Notebook on a minibinder against the transcriptional regulator MhqR

The target is MhqR, a bacterial transcriptional regulator with a helix-turn-helix fold; the chain used here may be one domain of it. The binder is an 83-residue minibinder built from short helices. Structures, contacts and effects on binding are all computed here; nothing has been measured.

Target sequence: MANEINCQGPAADVAARLMLALRRSSAVGVLHSQAVARRIGINASDLECLDLIVMGGPATAGEIGRRTGLTSGAVTGLIDRLERHGLVERTADARDRRKVLVRVREDRIDALAVHFEPMQRAMDALLARYDAGQLGLVADFIEQAIAIAAHRVAELNAGQ
Starting binder sequence: SDFRRDLRELFRYLRRRYPGSFRILIEAIRERERRGDLDLDSPESQAFIGRLIAGLFSFMPRGNRNIRRFFRRNPDVQRAVFN

In the starting model, the binder sits across two regions of the target. One is a long helical stretch from Glu106 to Ala128, which mixes acidic residues (Glu106, Asp110, Glu117, Asp124) with Phe116, Met119, Gln120, Met123 and Leu127. The other runs from Asp51 to Pro58 and includes Met55 and Gly56. Binder helix 1 and the loop after it place Arg17 and Tyr18 near target Glu117, Gln120 and Arg121. At the start of helix 2, Gly20 and Ser21 hydrogen-bond to Asp124. In helix 3, Phe57, Phe59 and Met60 gather around Gln120, while Arg62 pairs with Asp51. Helix 4 carries Arg65, Arg68 and Arg72, which face Asp110 and Glu106, and helix 5 brings Gln78 and Phe82 to Met55. This design is the first parent sequence.

Trial 1 makes the replacements R17K/N83G, one in helix 1 and one at the C-terminal end. The predicted effect is neutral, and the parent sequence stays. Arg17 forms a salt bridge with target Glu117 but also lies close to the like-charged Arg121. Lys17 keeps no lasting contact with the target. At position 83, both Asn and Gly only graze target Arg67. One possible reading is that the attraction to Glu117 was already partly offset by Arg121, so that losing it costs little.

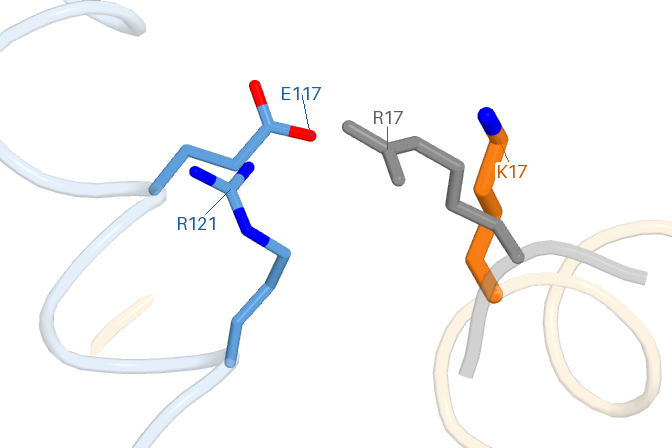
Close-up of R17K, with the old side chain in gray, the new one in orange, and target residues Glu117 and Arg121 in blue. In every panel, a dashed line is a polar contact in that particular model; only those that persist from model to model count as bonds in the text.

Trial 2 makes the replacements Y18R/S21Q, where helix 1 gives way to helix 2. The modelled interaction is about as strong as before, so the parent sequence is again kept. Tyr18 rests against target Gln120 and Arg121; Arg18 instead forms a salt bridge with Glu117. Arg17 loses its own salt bridge to that same glutamate, and Phe57 loses its contact with Gln120. Gln21 still hydrogen-bonds to Asp124, though the bond from the binder's backbone is no longer seen. The likely reason for the even result is that one arginine takes over the other's partner, leaving little net gain in charge pairing.

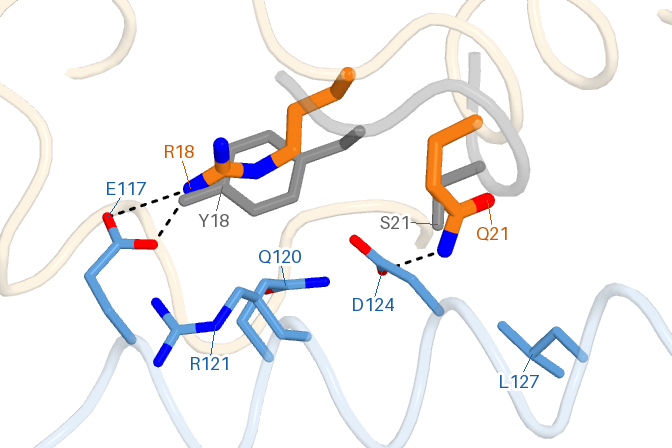
Close-up of Y18R and S21Q, with target residues Glu117, Gln120, Arg121, Asp124 and Leu127.

Trial 3 makes a single replacement, M60A, in helix 3. It is predicted to stabilize the complex, and the design with Ala60 becomes the parent sequence. Met60 lies against target Glu117 and Gln120. Ala60 stays against Gln120 and adds a hydrogen bond to it from the binder's backbone, while Tyr18 gains contact with Glu117. Because this replacement stands alone, the predicted gain belongs to it. A plausible reason is size: the smaller side chain may allow a closer fit beside these polar residues, where a long greasy one has little to match.

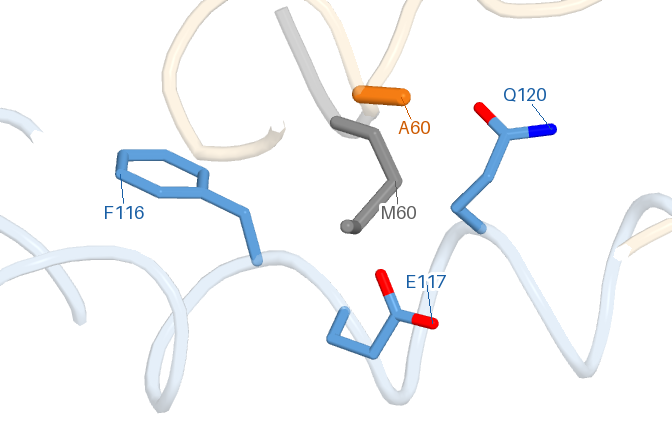
Close-up of M60A, with target residues Phe116, Glu117 and Gln120.

Trial 4 makes the replacements F59Y/R72M, in helices 3 and 4. No clear change is predicted, and the parent sequence stays. Phe59 touches target Met119, Gln120 and Met123, with a backbone hydrogen bond to Gln120. Tyr59 keeps all of this and also reaches His32. Met72, being uncharged, gives up the salt bridge that Arg72 makes with Glu106, and Arg68 loses its salt bridge with Asp110. The added contact at 59 may offset the lost charge pairing, but the two replacements cannot be separated.

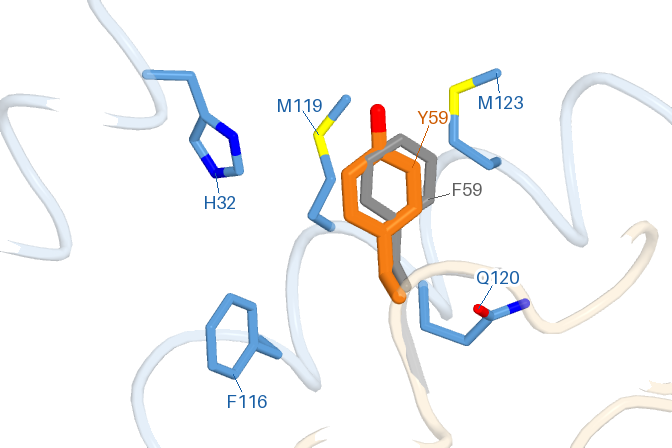
Close-up of F59Y, with target residues His32, Phe116, Met119, Gln120 and Met123.

Trial 5 makes the replacements R68K/F82W, in helices 4 and 5. Together they are expected to hurt, and the parent sequence is unchanged. Arg68 lies along target Val54 and Ile109 and forms salt bridges with Glu106 and Asp110; Phe82 covers Met55 and Gly56. The new side chains cannot be placed with confidence in the model, so there are no dependable new contacts to compare. The contacts do not explain the loss, nor do they show which replacement matters more.

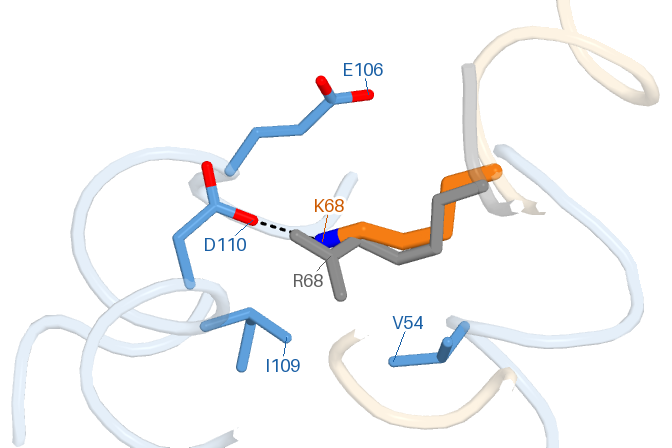
Close-up of R68K, with target residues Val54, Glu106, Ile109 and Asp110.

Trial 6 makes the replacements R65L/F82H, again one each in helices 4 and 5. The pair is predicted to destabilize the complex, so the parent sequence remains. Arg65 lies against target Asp110, and Leu65 has only a trace of that contact. His82 still covers Met55 and Gly56 as Phe82 does, but nearby Gln78 loses its hydrogen bond to the backbone of Met55. Ile24 picks up a contact with Leu135, which evidently does not compensate. Part of the cost may come from putting an uncharged side chain opposite an aspartate, although F82H may contribute as well.

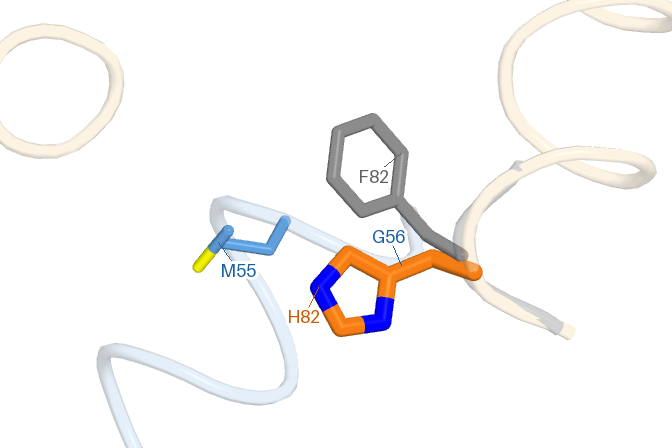
Close-up of F82H, with target residues Met55 and Gly56.

Trial 7 makes the replacements F59D/R72G, at the same two positions as trial 4. The modelled interaction gets weaker, and the parent sequence is kept. Asp59 still touches target Met119 and Gln120 and keeps the backbone hydrogen bond to Gln120, but it loses Met123. Gly72 has no side chain with which to hold Glu106, and Tyr18 loses its contact with Glu117. A small, charged side chain is probably a poor substitute for an aromatic ring beside two methionines, though the loss of Arg72 may also count.

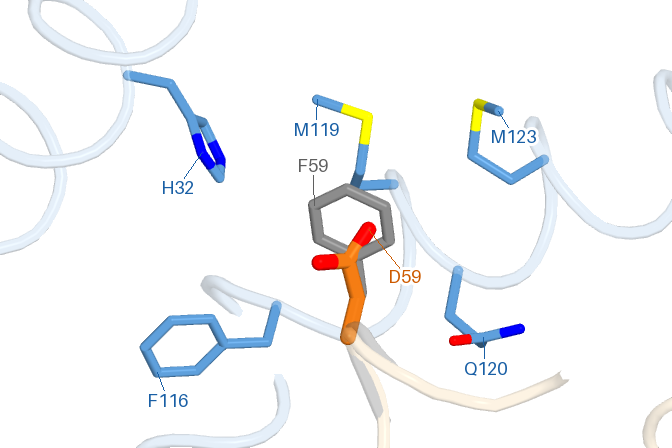
Close-up of F59D, with target residues His32, Phe116, Met119, Gln120 and Met123.

Trial 8 makes one replacement, F59P, in helix 3. Its predicted effect is negative, and the parent sequence stays. Pro59 leaves target Met119, Gln120 and Met123 and rests on Met55 instead. The backbone hydrogen bond to Gln120 disappears at 59 and also at Ala60, and Phe57 loses Gln120 too. With no second replacement to share the blame, the result points to position 59 itself. Proline lacks the broad aromatic face of phenylalanine, which probably accounts for part of the loss.

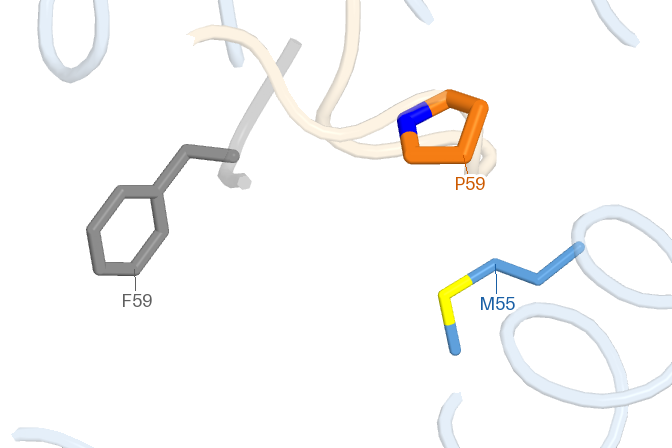
Close-up of F59P, with the old binder laid onto the new pose and target residue Met55.

Trial 9 makes the replacements G20A/N83Q, at the start of helix 2 and at the C-terminal end. The pair is expected to help, and the design carrying both becomes the parent sequence. Gly20 offers target Asp124 only a backbone hydrogen bond; Ala20 adds a side chain that touches Asp124 and Ala128. Asn83 hydrogen-bonds to Arg67 and to the backbone of Gly56, and Gln83 keeps only the second of these. The small nonpolar contact with Ala128 is the likelier source of the gain, but the pair was not split.

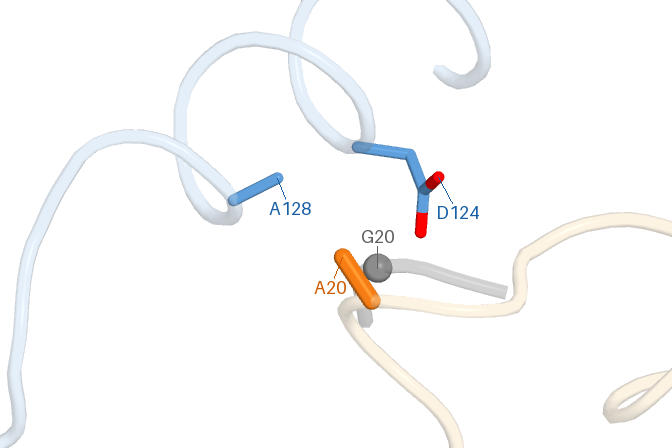
Close-up of G20A, with target residues Asp124 and Ala128.

Trial 10 makes the replacements P61A/Q78R, in helices 3 and 5. The predicted effect is positive, and both are carried forward in the new parent sequence. Pro61 rests on target Met55, whereas Ala61 has only slight contact with Val54 and Met55. Gln78 hydrogen-bonds to the backbone of Met55 and touches Gly56; Arg78 gives up that bond but spreads over Met55, Gly56 and Gly57. Elsewhere, Phe59 reaches His32, Arg62 touches Met55, and Arg68 hydrogen-bonds to the backbone of Glu106. The longer side chain at 78 probably helps by covering more surface, though P61A may share the credit.

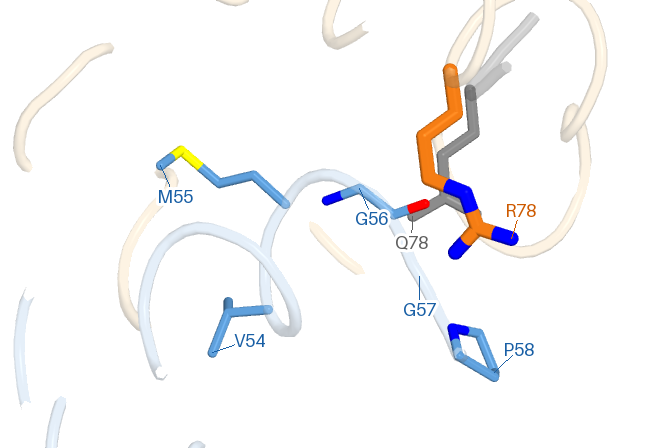
Close-up of Q78R, with target residues Val54, Met55, Gly56, Gly57 and Pro58.

Trial 11 makes a single replacement at that helix 5 position, R78V. It is predicted to destabilize the complex strongly, and the parent sequence with Arg78 stays. Val78 touches only target Gly56, losing Met55 and Gly57. Ala61 moves into contact with Met55, but Arg62 loses it and Phe57 loses Gln120. Since nothing else was replaced, the large predicted loss can be assigned to this position. Valine is probably too short to cover the surface that arginine spans.

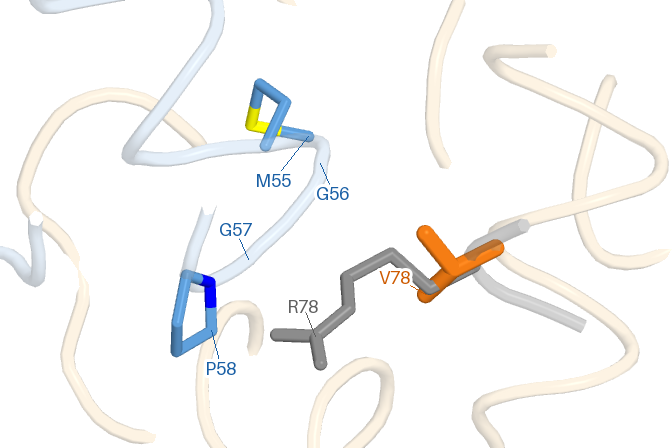
Close-up of R78V, with target residues Met55, Gly56, Gly57 and Pro58.

Trial 12 makes the replacements F57I/F82A, in helices 3 and 5. The modelled interaction becomes much weaker, and the parent sequence is retained. Ile57 still touches target Gln120, as Phe57 does. Ala82 keeps only faint contact with Met55 and Gly56, where Phe82 rests firmly on Met55, and Arg62 also loses Met55. The contacts point toward the missing bulk at 82 as the larger problem, but F57I cannot be cleared.

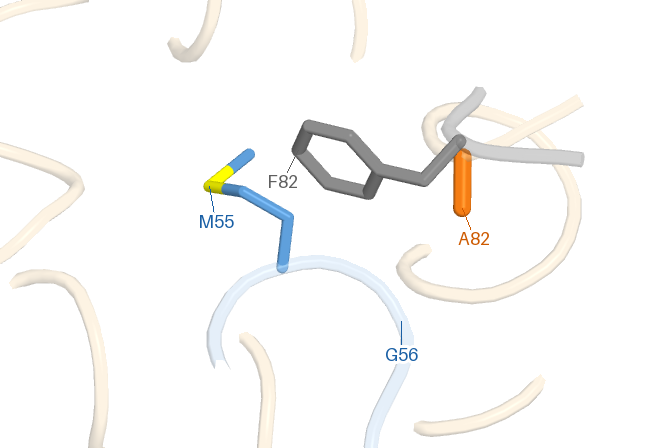
Close-up of F82A, with target residues Met55 and Gly56.

Trial 13 makes the replacements F59G/R78Y, in helices 3 and 5. A large negative effect is predicted, so the parent sequence does not change. Phe59 touches target His32, Met119, Gln120 and Met123, while Arg78 covers Met55, Gly56 and Gly57. Neither new residue has a trustworthy position in the model. Glycine certainly removes the aromatic side chain at 59, but the contacts cannot show how much of the loss comes from each replacement.

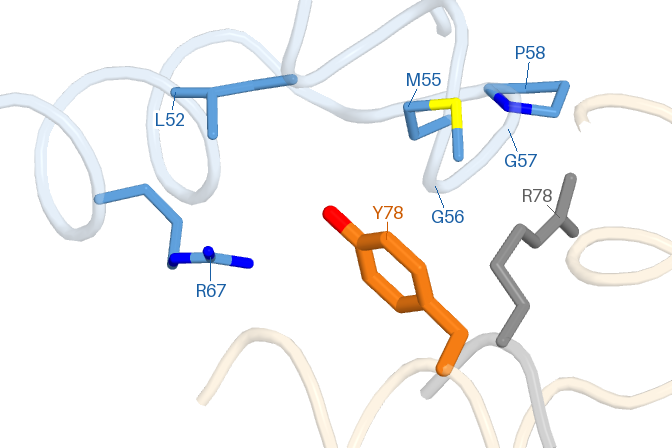
Close-up of R78Y, with target residues Leu52, Met55, Gly56, Gly57, Pro58 and Arg67.

Trial 14 makes the replacements A60S/G63W, one in helix 3 and one in the loop that follows. The pair is expected to hurt, and the parent sequence stays. Ser60 keeps both the contact and the backbone hydrogen bond to target Gln120. Trp63 gains a wide set of neighbors: Leu47, Leu50, Ile109, Leu112, Ala113 and Phe116. Yet Phe59 loses His32, Arg62 loses Phe116, and Arg78 loses Gly56. The bulk of tryptophan may disturb the surrounding fit, so that more contact at one position does not mean a stronger predicted interaction overall.

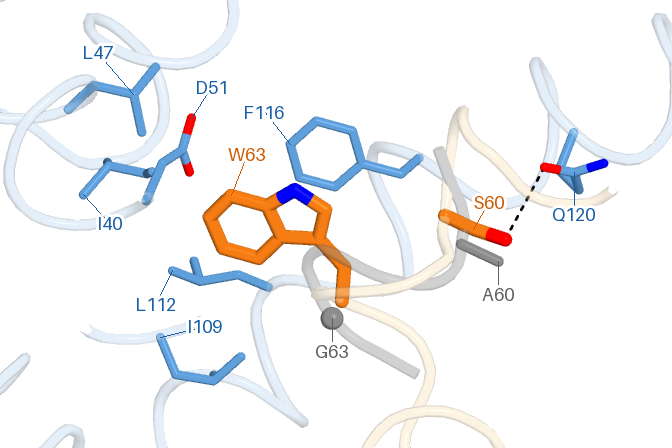
Close-up of G63W and A60S, with target residues Ile40, Leu47, Asp51, Ile109, Leu112, Phe116 and Gln120.

Trial 15 makes the replacements I24V/G55L, in helices 2 and 3. Together they are predicted to stabilize the complex, and the design with both becomes the parent sequence. Ile24 touches target Leu127, and the shorter Val24 has no lasting contact. Position 55 does not touch the target steadily with either glycine or leucine. The interface contacts therefore leave the gain unexplained, and the two replacements remain unseparated.

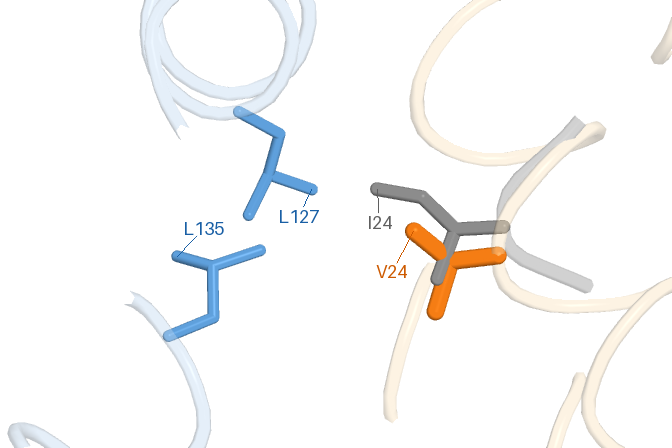
Close-up of I24V, with target residues Leu127 and Leu135.

Trial 16 makes the replacements S58Q/G63E, in helix 3 and the loop after it. The pair is predicted to destabilize the complex by a large margin, and the parent sequence is kept. Position 58 has only marginal contact with target Gln120 before and after. Glu63 touches Leu112, Ala113 and Phe116 but comes close to Asp51, which carries the same charge, and Phe59 loses His32. Repulsion between the two acids is a likely contributor, though S58Q was changed at the same time.

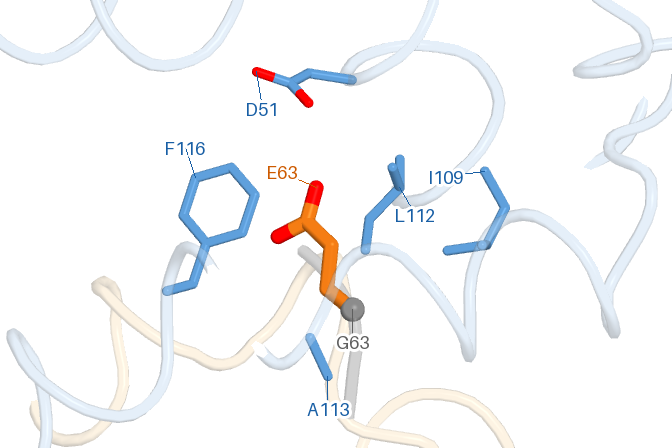
Close-up of G63E, with target residues Asp51, Ile109, Leu112, Ala113 and Phe116.

The best design overall is the parent sequence left by trial 15. It differs from the start by G20A/I24V/G55L/M60A/P61A/Q78R/N83Q, and its predicted binding is far stronger than that of the starting design.

Final binder sequence: SDFRRDLRELFRYLRRRYPASFRVLIEAIRERERRGDLDLDSPESQAFIGRLIALLFSFAARGNRNIRRFFRRNPDVRRAVFQ

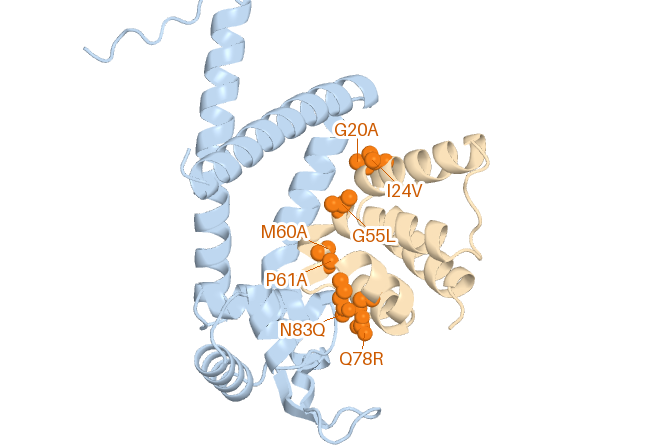
The whole final complex, with the target in pale blue, the binder in pale orange, and the side chains that differ from the start as orange spheres.

What the predictions favor is a binder that serves both regions of this target. Around target Met119, Gln120 and Met123, position 59 favors an aromatic ring: proline alone weakens the modelled interaction, aspartate and glycine do so in pairs, and tyrosine is tolerated alongside R72M. Next to it, position 60 favors a small residue, with alanine over methionine the clearest case; serine was tried only together with G63W. At the start of helix 2, alanine at 20 is favored over glycine, with the caveat that N83Q came with it.

Around target Met55 to Gly57, position 78 favors a long side chain. Arginine replaced glutamine in a favorable pair, and cutting it back to valine alone is predicted to be very costly. Phenylalanine looks best kept at 82, since tryptophan, histidine and alanine all appear in unfavorable pairs, though none was tested alone.

Facing the acidic residues Glu106 and Asp110, arginines at 68 and 65 are the safer choice: lysine at 68 and leucine at 65 each belong to unfavorable pairs. Arg72 seems less critical, because methionine there is tolerated alongside F59Y, although glycine appears in a losing pair. Arg62 pairs with Asp51 throughout but was never replaced, so its importance is untested. Glycine is the cautious choice at 63, where both bulky tryptophan and acidic glutamate came with predicted losses, again in pairs. The things to avoid are short side chains at 78, loss of the ring at 59, and new negative charge near Asp51. The benefit of I24V/G55L is a prediction that the interface contacts do not explain, and it should be carried to other designs with care.